The target is a DUF2997 domain-containing protein from the Microgenomates group.

Target sequence: MADKITIIIHTERGEQTIVVDARVAGCLADGAFDAYEALYDGHGKLLNSRSEGVAGDLAKAGDVLRSVFNEVVYQAPQPPQKP

Starting antibody Fv, numbered sequentially along each chain: VH: QVQLQESGPGLVKPSETLSLTCTVSGGSSSFNRHYLGWIRQPPGKGLEWIGSIRRTGKIYYNPSLKSRVTISVDTSKNQFSLKMNSMTAADTAVYYCARSDYEFFFPKGVILAQWIDYWGQGTLVTVSS VL: QSALTQPPSVSGAPGQRVAISCTGSSANIGDGGYVHWYQQLPRTAPKLLIYGNNKRPSGVPDRFSGSQSGTSASLVITGLQPEDEADYFCQSGGSGPFLYVFGTGTKVTVL

All structures here are computed, and every verdict on binding is a prediction drawn from scoring a modeled interface, not a measurement.

The first mutant changes Y to L at VH position 102 and F to G at VH position 104, and it is inferior to the starting design by the score. In the parent sequence both rings rest on target F33, and VH F104 also reaches target Y36 and A59. The mutant cannot be placed reliably, but lost aromatic packing on this hydrophobic patch is a plausible cause.

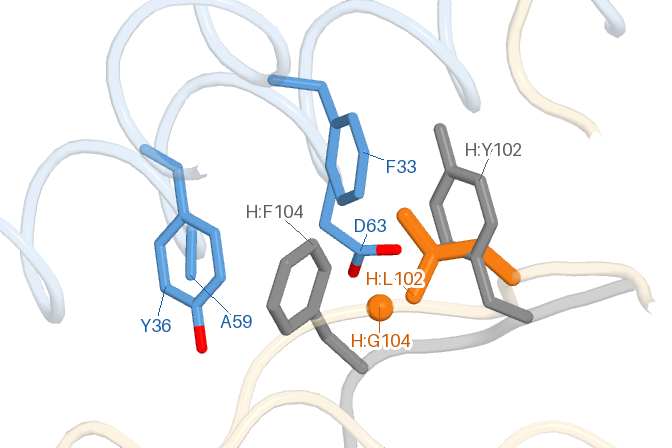
VH F104G and Y102L are overlaid on the parent pose near target F33, Y36 and A59, with old side chains gray, new ones orange and target residues blue. Throughout, dashed lines are the polar contacts of just the one model drawn; a bond that most other predictions lack is treated as absent in the text.

Changing Y to F at VH position 102 and L to I at VL position 99 leaves the prediction level with the parent. VH F102 still packs on target F33, suggesting that the hydroxyl is dispensable. VL I99 settles against target H43, which the leucine only grazes, without evident benefit.

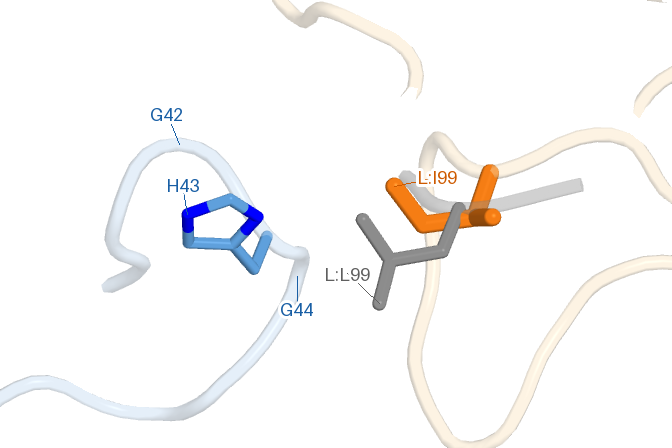
VL L99I is shown beside target G42, H43 and G44.

The next mutant alters VH from R to N at position 55, Y to L at 60, F to P at 104 and L to Y at 112, and comes out behind in the prediction. In the parent, VH R55 has no stable contact, VH Y60 lies on target G42, and VH F104 and L112 help cover target F33. The mutant's pose is uncertain, and no single mutation can be blamed.

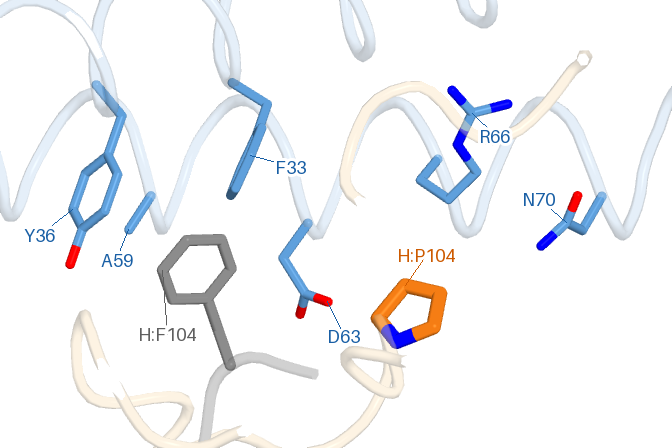
VH F104P is overlaid on the parent pose near target F33, Y36 and A59.

On its own, Y to R at VH position 35 is inferior by the score. The tyrosine, in CDR-H1, packs against target F33 and E37 and hydrogen-bonds to the latter. Arginine might seem a natural partner for glutamate, yet no dependable pose emerges, so the site probably needs the ring as well as a hydrogen-bond donor.

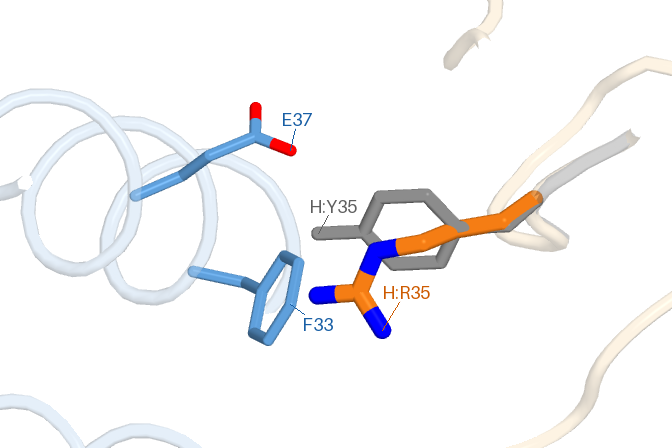
VH Y35R is overlaid on the parent pose beside target F33 and E37.

With K to R at VH position 58 and L to I at VL position 99, the score is essentially unchanged. The arginine keeps the lysine's packing on target E37 and its hydrogen bond to the target Y40 backbone, and adds a bond to the E37 backbone. VH R54 now packs on target E37 and VL I99 on target H43, but these additions bring no advantage.

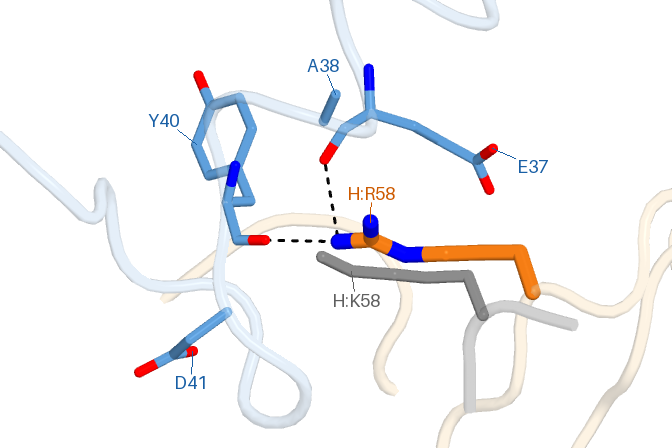
VH K58R is shown with target E37, A38, Y40 and D41.

A mutant combining Y to R at VH position 35, Y to S at VH 60, F to I at VH 104 and F to L at VL 98 comes out far behind in the prediction. The replaced rings collectively cover target F33, Y36, E37, Y40, G42 and A59. No reliable pose is found, consistent with an interface that depends on aromatic packing.

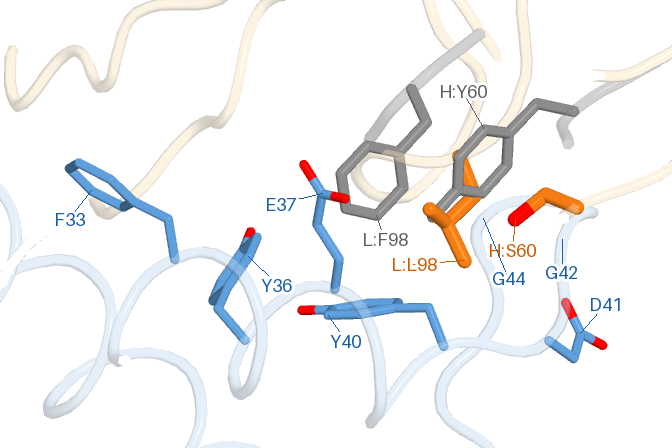
VL F98L and VH Y60S are shown near target Y36, E37, Y40 and G42.

Replacing P with F at VL position 97 ties with the parent by the score. The proline, in CDR-L3, touches target Y40 and G44, whereas the phenylalanine lies against target Y36, E37 and Y40. VH R33 gains packing on target R66, but VH K66 loses its hydrogen bond to target H43 and VH V110 leaves target G56. Gains and losses may cancel.

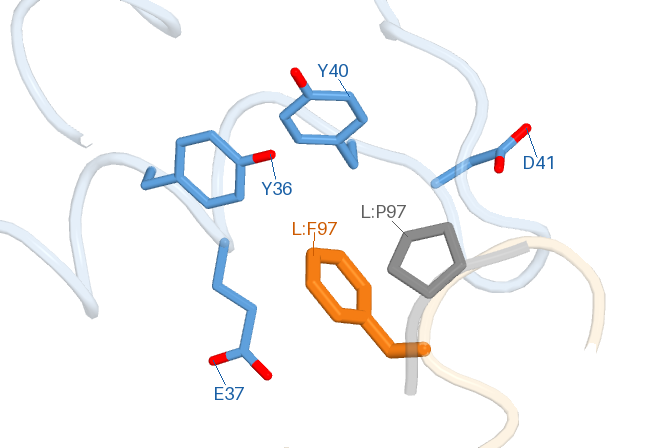
VL P97F is shown near target Y36, E37 and Y40, with the old binder overlaid on the new pose.

The mutation P to V at VL position 97 is superior by the score. Valine preserves the packing on target Y40 and G44 and adds a backbone-to-backbone hydrogen bond with G44, while the VL S95 backbone bonds to target K45. Removing proline frees a backbone NH, but phenylalanine does so too, so valine's compact shape probably matters in letting the loops meet. This mutant becomes the parent sequence.

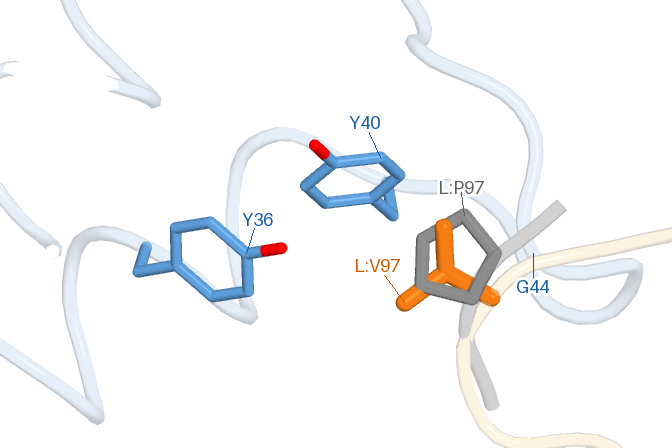
VL P97V is shown with target Y36, Y40 and G44.

Next, D to N at VH position 101 and S to D at VL position 95 together come out ahead in the prediction. VL D95 forms a salt bridge with target K45 in place of the serine's backbone hydrogen bond, while VH 101 has no lasting contact in either form. VH Y60 gains a hydrogen bond to target E37, and VL V97 loses its packing on target G44. The new charge pair is the likelier explanation, though it is not tested alone. Both mutations are carried forward.

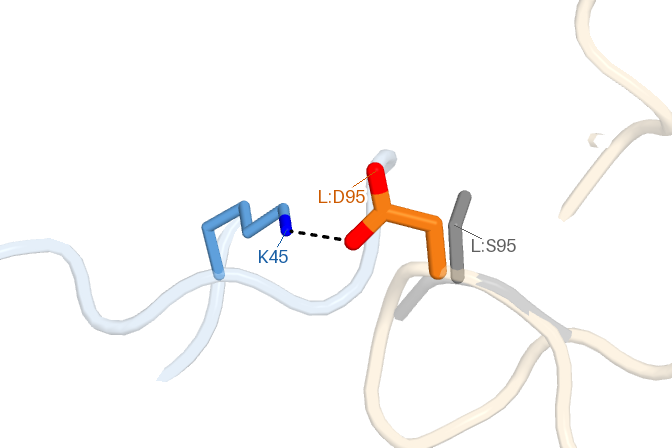
VL S95D is shown beside target K45.

Mutating E to V at VH position 103 and D back to S at VL position 95 makes the design markedly inferior by the score. VH V103 touches target P79, where the glutamate has no steady partner, but the salt bridge to target K45 disappears and the pose shifts. This fits a useful role for VL D95, although the valine may share responsibility.

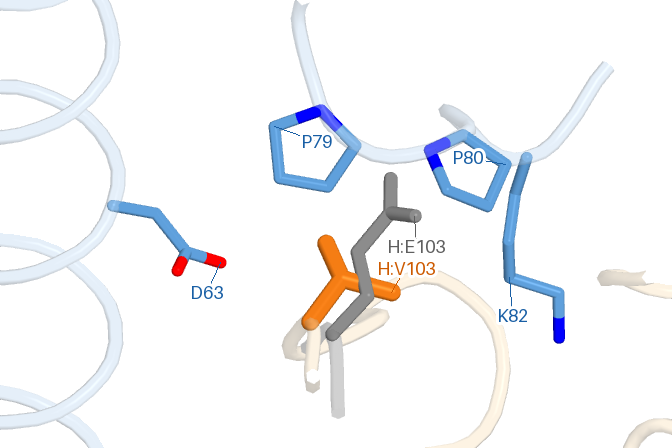
VH E103V is shown near target D63, P79, P80 and K82.

Another mutant changes R to K at VH position 55, F to Y at VH 104, V to I at VH 110 and D to F at VL 95, and falls far behind in the prediction. In the current parent, VH R55 pairs with target D34, VH F104 lies on the target F33 patch, and VH V110 sits against target G56. Phenylalanine at VL 95 cannot form the salt bridge to target K45, and the bulkier VH residues may crowd their sites, but without a trustworthy pose the cause is unresolved.

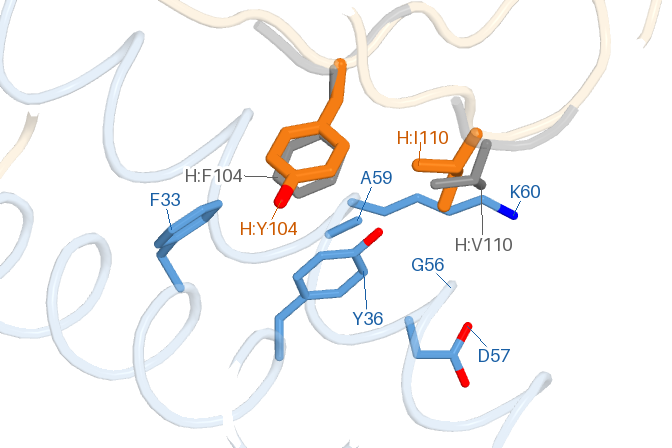
VH F104Y and V110I are overlaid on the parent pose near target F33, Y36, G56 and A59.

The combination of R to S at VH position 55, Y to R at VH 102, V to P at VH 110 and L to I at VL 99 is inferior by the score. VH R102 still touches target F33, VH P110 extends its packing from target G56 to A59 and K60, and VL I99 and VH P63 meet target H43. However, the VH R55 salt bridge to target D34 is lost, as are hydrogen bonds from VH Y60 to target E37 and VH K66 to target H43. The extra packing apparently does not offset these losses and the missing ring.

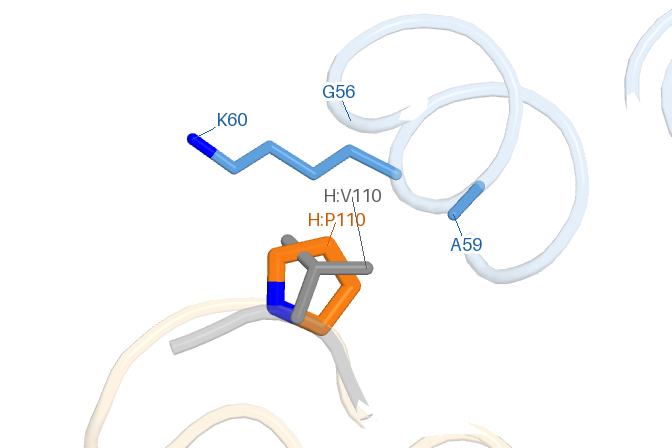
VH V110P is shown against target G56, A59 and K60.

Exchanging F for S at VH position 31 and Y for F at VH position 60 comes out ahead in the prediction. Neither residue at VH 31 holds a contact. VH F60 gives up the hydrogen bond to target E37 but extends its packing from target E37 and G42 to D41 and G44. The VH Y61 backbone bonds to target G42 and H43, and VH P63 packs on H43. A closer fit to this glycine-rich loop may outweigh the contacts lost from VH R55, K66 and L112 to target D34, H43 and F33, respectively. Both mutations enter the parent sequence.

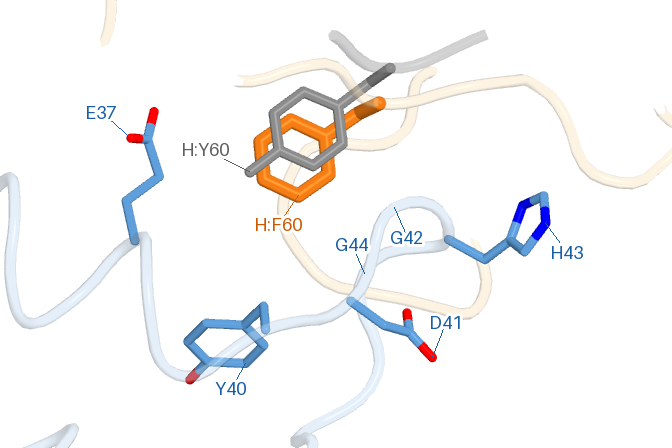
VH Y60F is shown along target E37 and the loop from Y40 to G44.

Tested alone, K to R at VH position 58 is about even with the parent by the score. Arginine extends the hydrogen bonding from the target Y40 backbone to that of E37 and D41. Meanwhile VH F60 loses target D41 and VH Y61 loses its bond to target H43, which may cancel the gain.

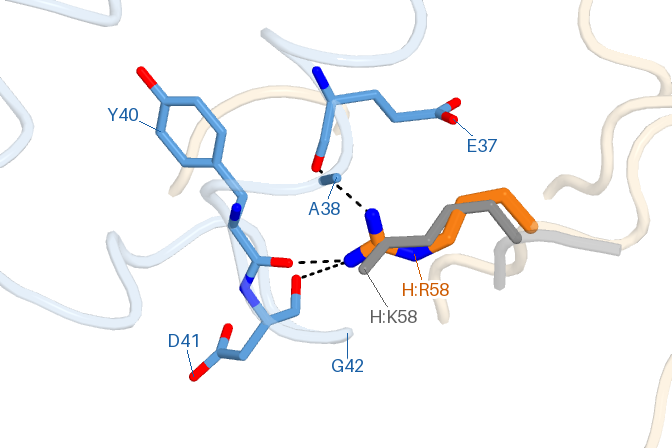
VH K58R is shown with target E37, Y40, D41 and G42.

A mutant with K to R at VH position 58, N back to D at VH 101, E to R at VH 103 and K to M at VL 55 is superior by the score. VH R58 repeats its backbone bonds, and VH 101 remains uninvolved. Unlike the glutamate, VH R103 forms a salt bridge with target D63, hydrogen-bonds to target Q78 and the P79 backbone, and packs along Q78, P79 and Q81. VL M55 rests on target P80, where the lysine has no stable contact. VH F104 and F105 engage target Q81 and VH L112 regains target F33, while VH F60 and R33 lose some packing. Since VH R58 alone is neutral, the gain probably comes from engaging target D63 and the proline-rich tail, though the other mutations are not tested separately.

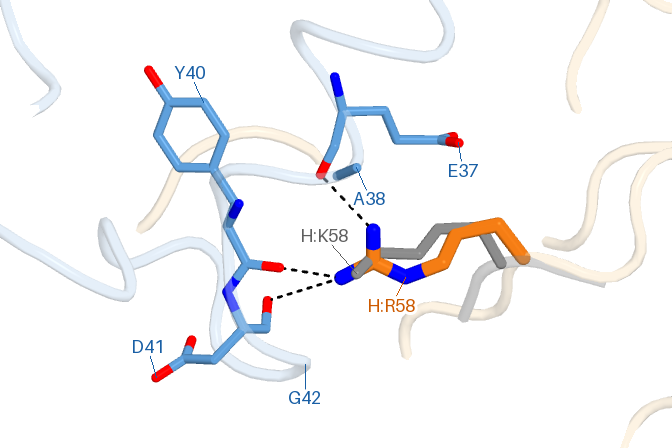
VH K58R is shown in this combined mutant beside target E37, Y40, D41 and G42.

This last mutant is the best overall, far ahead of the starting design in the prediction and with a confidently modeled interface. It carries VH F31S, K58R, Y60F and E103R, and VL K55M, S95D and P97V.

Final sequence: VH: QVQLQESGPGLVKPSETLSLTCTVSGGSSSSNRHYLGWIRQPPGKGLEWIGSIRRTGRIFYNPSLKSRVTISVDTSKNQFSLKMNSMTAADTAVYYCARSDYRFFFPKGVILAQWIDYWGQGTLVTVSS VL: QSALTQPPSVSGAPGQRVAISCTGSSANIGDGGYVHWYQQLPRTAPKLLIYGNNMRPSGVPDRFSGSQSGTSASLVITGLQPEDEADYFCQSGGDGVFLYVFGTGTKVTVL

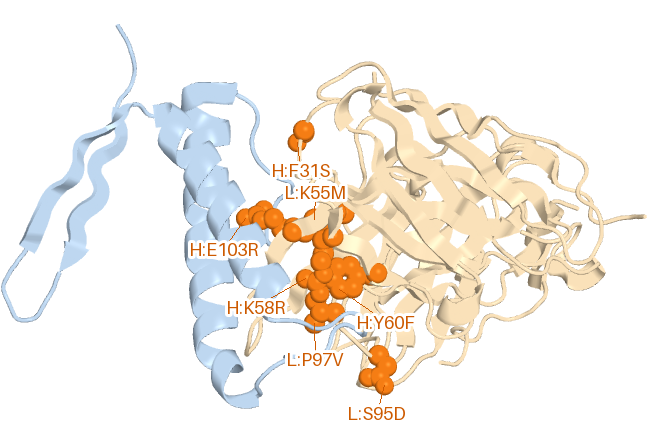
The final complex is shown with the target pale blue, the binder pale orange and side chains that differ from the start as orange spheres.

The predictions favor an aromatic core, with VH Y35, VH F104, Y or F at VH 102, and VL F98 covering target F33, Y36, E37 and Y40, while VH F106 and V110 cover the area around target A59. Along the target's glycine-rich loop they favor phenylalanine at VH 60 and a compact valine at VL 97, with either K or R at VH 58. Complementary charges surround this core: VH R54 meets target D34 and E37, VH R103 meets target D63, and VL D95 meets target K45. Nonpolar VL M55 appears to suit the proline-rich tail. The predictions disfavor arginine at VH 35 and combinations that strip the core of its rings or remove VL D95, and added contacts alone do not guarantee stronger predicted binding.